# Substitutions in a minibinder against a Cyanovirin-N domain-containing protein

The target is a Cyanovirin-N domain-containing protein from Strophariaceae, possibly a single domain of it.

Target sequence: MDLITCDDINEAPGSLLQPRQAASVCGATCTTHCFTPSGGGPDPNECHVIADALRFDSQNIAPVFQIGNGTSNIVSLTFSSCTSFFLNQASTPLNYCRTDFANVIDFVAPNCQATQNAHGGLCLADDGRWFIQVQHS

Starting binder: MKEERKKEAREFIKRLEKLEKKLNSGNTKGALSEVADLAKEIFDFFRKEYGIPIYNSLITFILEGKGDKGVQFALGVIINLKVHLEKYLKQ

Predicted complex (target, then binder):
Amino acid sequence: MDLITCDDINEAPGSLLQPRQAASVCGATCTTHCFTPSGGGPDPNECHVIADALRFDSQNIAPVFQIGNGTSNIVSLTFSSCTSFFLNQASTPLNYCRTDFANVIDFVAPNCQATQNAHGGLCLADDGRWFIQVQHS
Amino acid sequence: MKEERKKEAREFIKRLEKLEKKLNSGNTKGALSEVADLAKEIFDFFRKEYGIPIYNSLITFILEGKGDKGVQFALGVIINLKVHLEKYLKQ
Repeated sequence: MDLITCDDINEAPGSLLQPRQAASVCGATCTTHCFTPSGGGPDPNECHVIADALRFDSQNIAPVFQIGNGTSNIVSLTFSSCTSFFLNQASTPLNYCRTDFANVIDFVAPNCQATQNAHGGLCLADDGRWFIQVQHS
Repeated sequence: MKEERKKEAREFIKRLEKLEKKLNSGNTKGALSEVADLAKEIFDFFRKEYGIPIYNSLITFILEGKGDKGVQFALGVIINLKVHLEKYLKQ
């Protein structure tokens, strides 16, 4: 039996010319899509705890955070029934504002809950580069 | 040739919509694996067309998810792929 061995292949030498510049997407719009079926989604009040933590961190750490475009392309926060994450699907790092993240969570969670025939949802950037998902943990 | 690729994209959308309905009907275990498999096919399709930057981490999240968490990851993948396929069809 032949085993397929993965060579520990380092990155190609000498091809990196400049660090990639992160693009800012603060204030960018996204479109909300709710998940069905209804019920069983995160409690919007517990998602709001995450949103308030982001607003606190905006004032006490930094208004802006960076999301990489490689293996670190997700920033995820969890409290009780609620998991909220920002996923960067662009080819560059992105800078986003903590208050924008909070505002999106506070919109998606209540508007995609059981009384809206939903089970969590996401807000997909209008240009497709990123999305924020709010779901049951 | 591009019309053949567009036919493929429309068929992917139909398959995604069938799986979304299956997830919504509560048949989750079979549907989660099917979403992961279909996502790999669609990523391959886009890799050949553009080198789409969506990473396979979405597939890992579906396969690692349990209960409601796995279903919601799968629904997120379905929505993302449908939006990308619809944009492809408008070219």

All structures and binding outcomes here are computed predictions, and none comes from an assay.

## Helix 4 and the surrounding contacts

G76V/I79K changes two positions in the binder's helix 4. Gly76 grazes target Phe35, Leu122 and Gln133, while Ile79 packs against target His33, Phe35 and Leu122. The variant behaves as a severely compromised binder in the prediction, so the starting design remains the baseline. No reliable complex emerges. Valine may crowd a close approach, or lysine may bury a charge in a largely nonpolar patch.

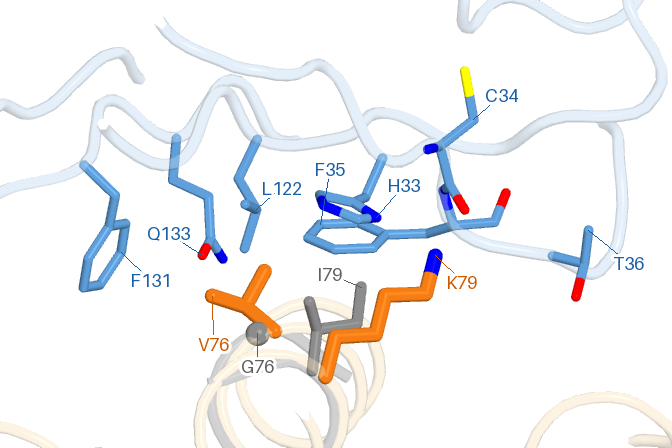
G76V/I79K laid onto the baseline pose near target His33, Phe35 and Leu122, with old side chains gray, new ones orange and target residues blue. These views use one predicted model apiece and draw its polar contacts as dashes; the text goes by what most predictions agree on, which may be fewer bonds.

N24Y/I54Y replaces the binder's Asn24 in helix 1, which rests on target Thr36 and hydrogen-bonds to it, and loop residue Ile54, which brushes target Gln89. Applied to the baseline, the pair is predicted to be binding-neutral and is dropped. Tyr24 stays against Thr36, bonding to its backbone, and Tyr54 finds no lasting partner. Both sites seem to have room for a ring.

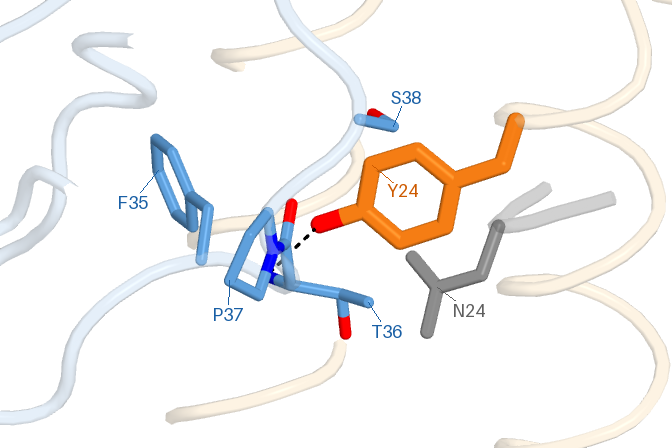
N24Y beside target Phe35, Thr36 and Pro37.

L23R/L58F alters binder Leu23, which has no stable target contact, and Leu58, which lies against target Leu87 from helix 3. This variant is predicted to bind far worse and is discarded. Its placement on the target is uncertain. Arginine could disturb the binder's own packing, or phenylalanine could be too bulky beside Leu87.

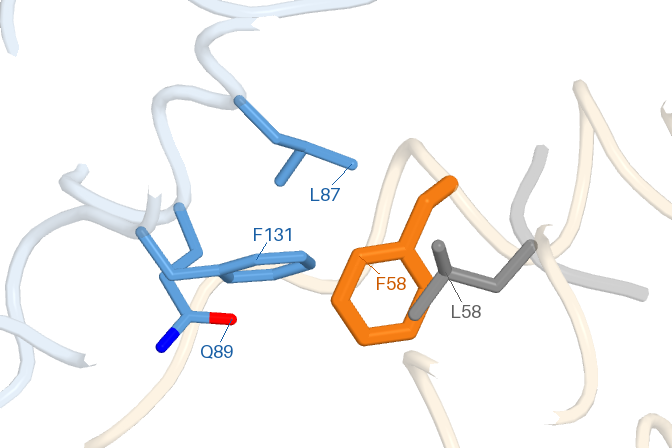
L58F with target Leu87, Gln89 and Phe131.

Y55F/F73K changes binder Tyr55, in glancing contact with target Gly70 and Asn73, and binder Phe73, which sits against target Phe85 and Gln135. The predicted outcome for engagement of the target is a large loss, and the baseline stays. No dependable pose is found. Trading an aromatic contact for a charge is the more obvious suspect, though the lost tyrosine hydroxyl may also matter.

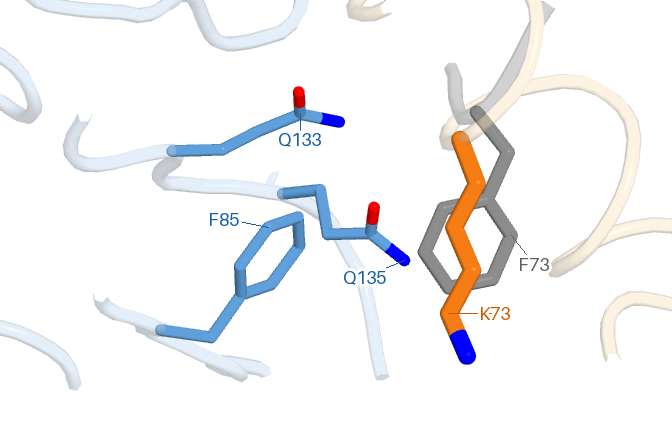
F73K with target Phe85, Gln133 and Gln135.

P53G/D68E replaces the binder's loop residue Pro53, which has no steady partner on the target, and Asp68 in helix 4, which skims target Gly40. The short version is better predicted binding, and the pair enters the baseline. Gly53 lightly touches target Gln89, Glu68 holds no contact, and binder Val83 now meets target His33. A more flexible loop might let the helices settle, but these contacts single out neither substitution.

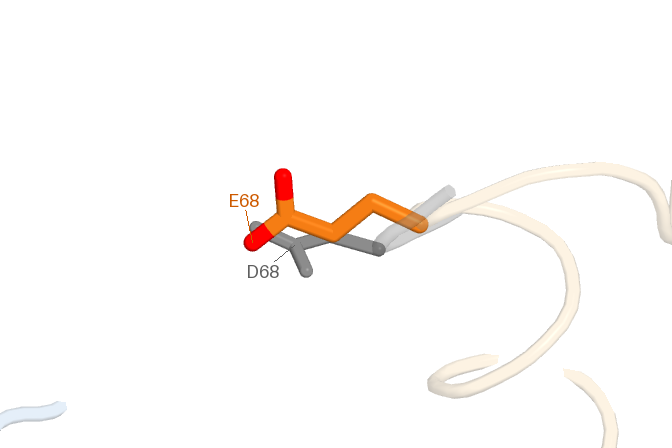
D68E, with the old binder laid onto the new pose and no target residue near enough to draw.

F73Y/G76F enlarges binder Phe73, which leans on target Phe85, and Gly76, which just reaches target Phe35, Leu122 and Gln133. Binding is expected to deteriorate sharply, and neither substitution is kept. The complex has no trustworthy arrangement. Both larger residues tried at 76 accompany this result, suggesting little space there, although neither is tested alone.

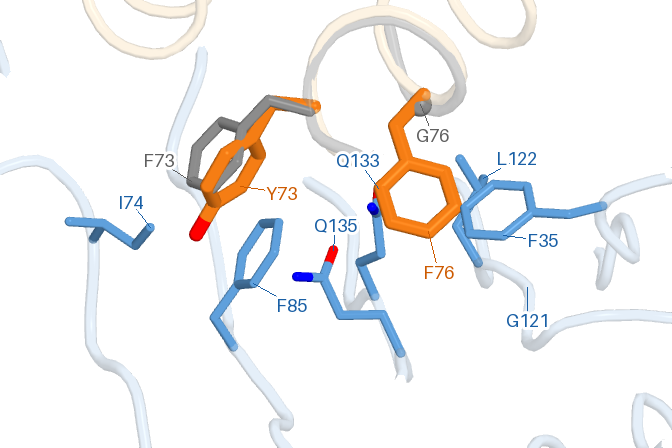
F73Y/G76F laid onto the baseline pose among target Phe35, Phe85, Leu122 and Gln133.

## Helix 3 and the nearby loop

T60L replaces a helix 3 threonine of the binder that makes no consistent target contact. The modelled variant behaves as a binder equivalent to the baseline and is set aside. Leu60 also has no partner, which may be why the added hydrophobic surface earns nothing. The binder moves on the target, and its Phe73 gains a backbone hydrogen bond with target Gln135.

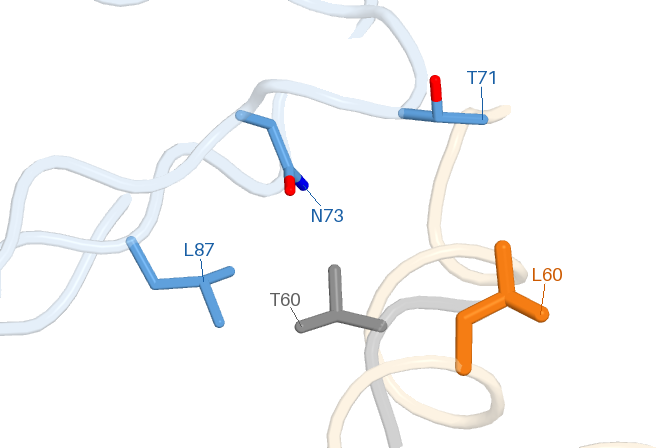
T60L near target Thr71, Asn73 and Leu87.

I54M/K69A changes binder Ile54, by now resting on target Gln89, and Lys69 in helix 4, which keeps no target contact. Applied to the baseline, the pair favors binding in the prediction and is carried forward. Met54 reaches target Leu87 as well as Gln89, and Ala69 forms a backbone hydrogen bond with target Gln135. Flexible methionine may fit the surface better, or small alanine may let the helix approach; the credit cannot be divided.

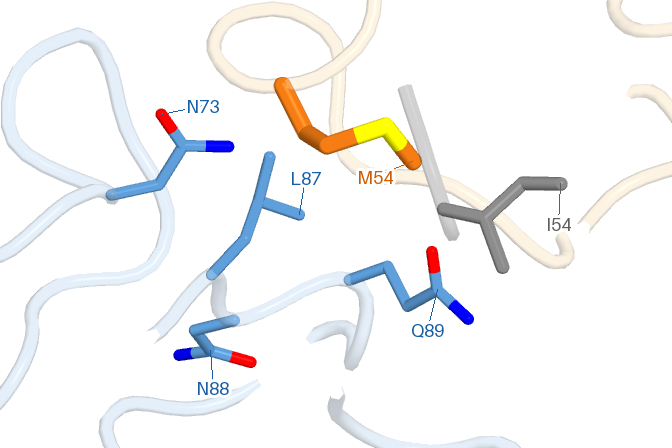
I54M near target Leu87 and Gln89, with the old binder laid onto the new pose.

L58Q puts an amide in place of the binder leucine that contacts target Leu87. The variant is predicted to bind better and becomes the baseline. Gln58 still lies against Leu87 and adds a hydrogen bond to target Gln89, while binder Ala69 picks up target Ser137. Glutamine appears to suit this mixed surface, offering a carbon stem to the leucine and a polar tip to the glutamine, a bond that neither leucine nor phenylalanine can make.

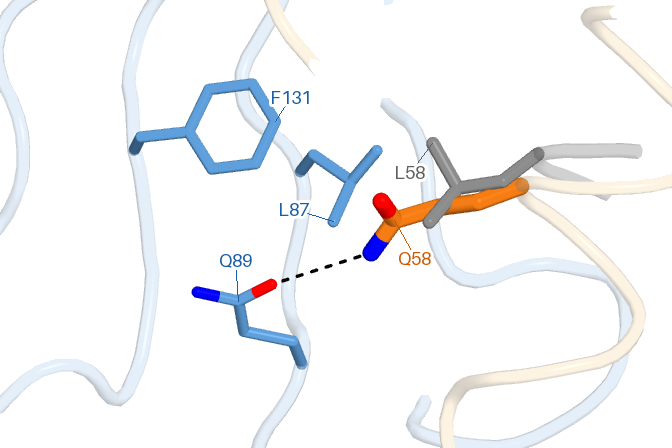
L58Q with target Leu87, Gln89 and Phe131.

## Polar contacts and the interface margins

Q72E introduces a charge in the binder's helix 4. Gln72 packs against target Phe35 and Gln135, hydrogen-bonds to the backbones of target His119 and His136, and bonds to target Gln133 through its own backbone. The predicted outcome for engagement is a large loss, so glutamine stays. Glu72 touches His119 and Gln135 and keeps the Gln133 bond, but loses Phe35 and both bonds to the histidine backbones. The binder's Asn24 bond and Ala69 contact with Ser137 also go. The likely cause is that a carboxylate, unlike an amide, cannot donate hydrogen bonds and is costly to bury.

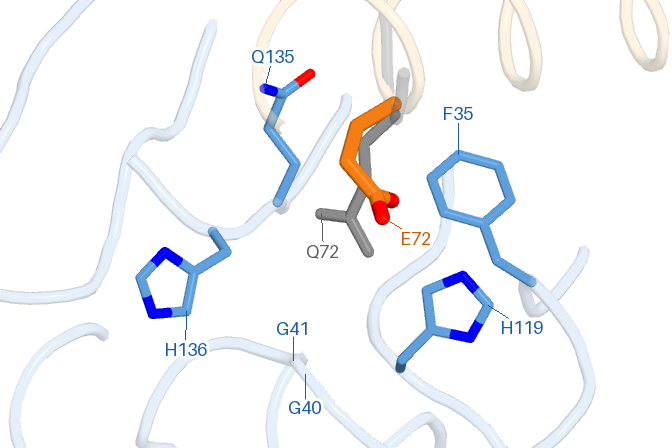
Q72E among target Phe35, His119, Gln135 and His136.

S57A removes the hydroxyl from binder Ser57 in helix 3, which hydrogen-bonds to target Asn73. The short version is much worse predicted binding, and serine is retained. Ala57 only brushes target Thr71 and Asn73, and binder Ala69 parts from target Ser137. The missing bond probably helps anchor helix 3.

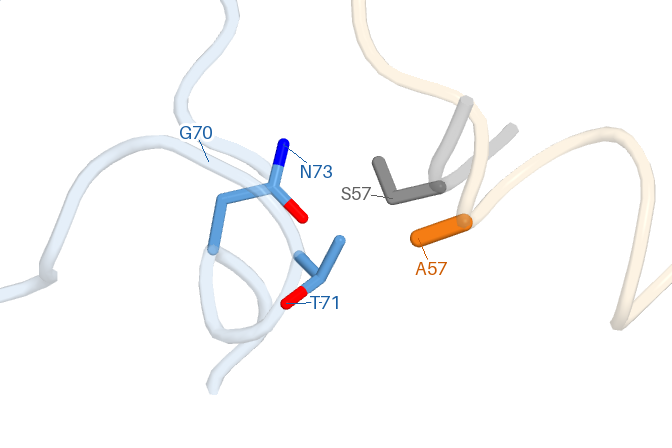
S57A beside target Gly70, Thr71 and Asn73.

I52L changes a binder loop residue with no sustained target contact. Binding is expected to persist unchanged, and the baseline stands. Leu52 likewise stays off the target. Binder Ala69 loses target Ser137 here too, so that contact appears dispensable.

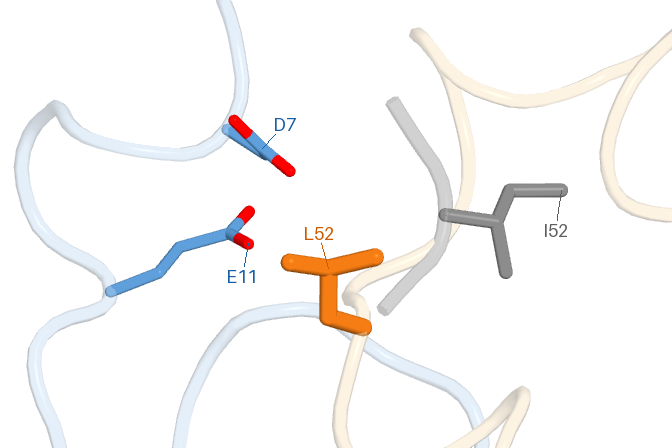
I52L near target Asp7 and Glu11, with the old binder laid onto the new pose.

Q72E/F73Y alters binder Gln72, with its bonds to target His119, Gln133 and His136, and binder Phe73, which now nestles against target Ile74, Phe85 and Leu87 and has a backbone bond to Gln135. The variant behaves as a heavily compromised binder in the prediction and is dropped. Glu72 holds the His136 bond but lacks the one to His119. Tyr73 touches Phe85 and Gln135, giving up Ile74, Leu87 and its backbone bond. Binder Glu68 gains a bond to the target's Gly41 backbone, while Asn24 loses its bond to Thr36. Q72E alone could account for the decline.

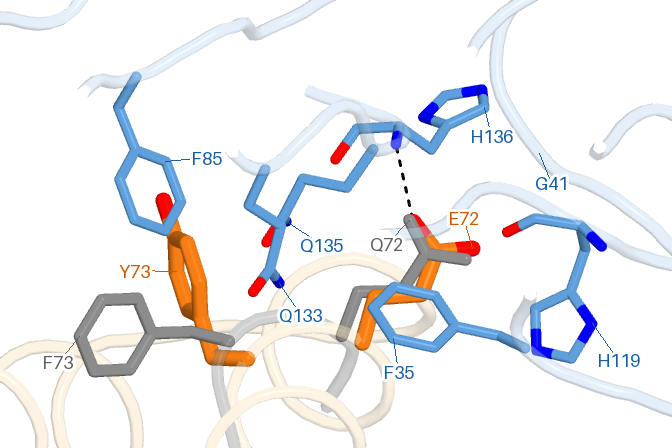
Q72E/F73Y with target Phe35, Phe85, His119 and Gln135.

N24E replaces the binder asparagine that touches and hydrogen-bonds to target Thr36. Applied to the baseline, it is computed to be binding-neutral and is not adopted. The binder repositions and its Ala69 leaves target Ser137, but Glu24 preserves both Thr36 interactions. Asparagine, tyrosine and glutamate all bond here, suggesting a permissive site.

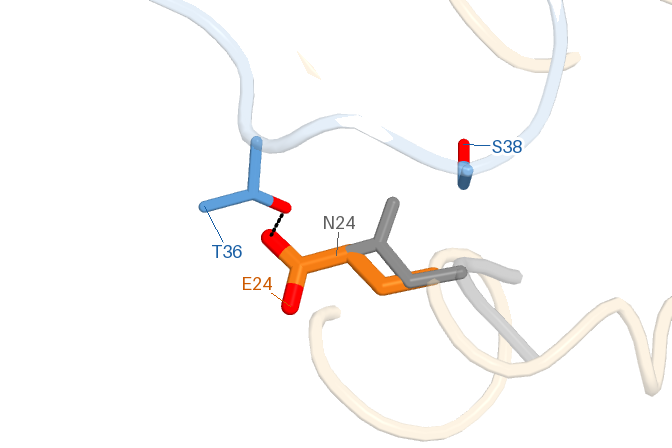
N24E beside target Thr36 and Ser38.

N24E/F73Y changes binder Asn24, on target Thr36, and binder Phe73, on target Ile74, Phe85 and Leu87. The variant is predicted to bind worse and is discarded. Glu24 maintains its contacts, but Tyr73 retains only Phe85, and binder Gln58 loses its bond to target Gln89. Since N24E alone is neutral, tyrosine is the likely cause, perhaps because its hydroxyl fits poorly among nonpolar side chains.

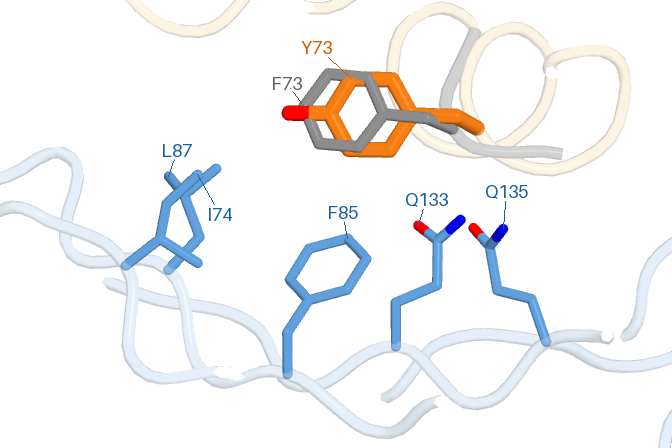
F73Y among target Ile74, Phe85 and Leu87.

A36V/Q72E combines a change at binder Ala36, in helix 2 and without a steady target contact, with one at binder Gln72, the partner of target Phe35, His119 and His136. The predicted outcome for engagement is a large loss, leaving the baseline in place. Val36 gains no partner. Glu72 keeps Phe35 and the His136 bond, but the His119 bond is absent, as is the binder's Asn24 bond to Thr36. Both are missing in every Glu72 variant, and the Glu68 bond to target Gly41 again fails to compensate.

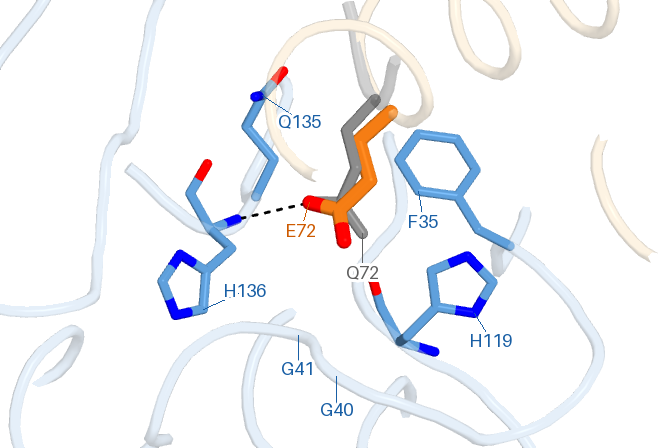
Q72E with target Phe35, His119 and His136.

Y50F removes a hydroxyl from binder Tyr50 in helix 2, which has no regular target contact. The short version is no change in predicted binding, and tyrosine stays. Phe50 makes no steady contact either, so the hydroxyl seems unimportant to the interface.

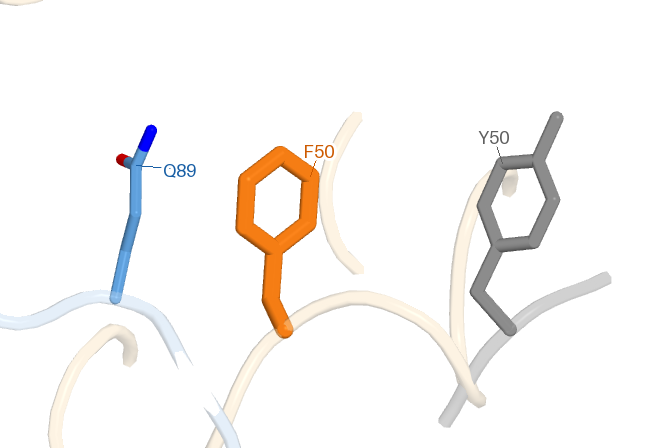
Y50F near target Gln89, with the old binder laid onto the new pose.

## What the predictions favor

The best design carries P53G/I54M/L58Q/D68E/K69A. It is predicted to bind far better than the starting design, with a confidently modelled interface.

Final binder: MKEERKKEAREFIKRLEKLEKKLNSGNTKGALSEVADLAKEIFDFFRKEYGIGMYNSQITFILEGKGEAGVQFALGVIINLKVHLEKYLKQ

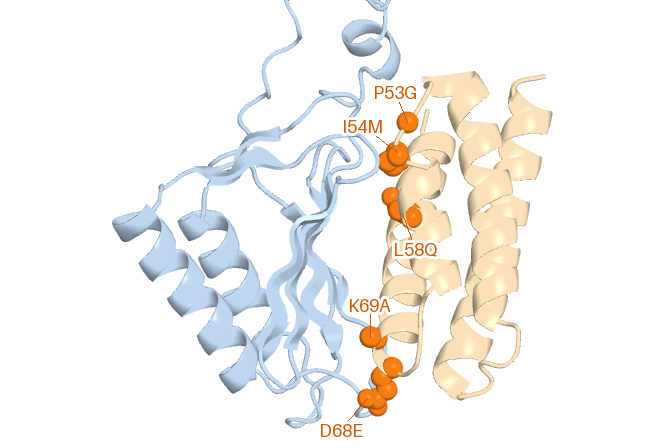
The whole final complex, with the target pale blue, the binder pale orange and side chains that differ from the start as orange spheres.

The predictions favor a binder whose helix 4 lies closely along the target's strands. Position 72 wants a neutral amide that can bond to the target's His119 and His136 backbones, and position 73 wants phenylalanine against target Ile74, Phe85 and Leu87. Glycine at 76 and hydrophobic isoleucine at 79 appear worth keeping, though they are changed only in pairs. The binder's Leu75, Asn80, Val83 and Lys87 add untested contacts with target Phe35, Gln89, Leu124 and Asp126, respectively.

On helix 3, the predictions favor a hydroxyl at 57 for target Asn73 and glutamine at 58 to span target Leu87 and Gln89, with binder Phe61 resting on target Ile74. Met54 with Ala69, and Gly53 with Glu68, are supported as pairs. Position 24 accepts varied hydrogen-bonding side chains, and the substitutions at 50, 52 and 60 make little difference.

The clearest things to avoid are glutamate at 72, alanine at 57 and tyrosine at 73. Lysine at 73 or 79, added bulk at 76, and the L23R/L58F pair are also suspect.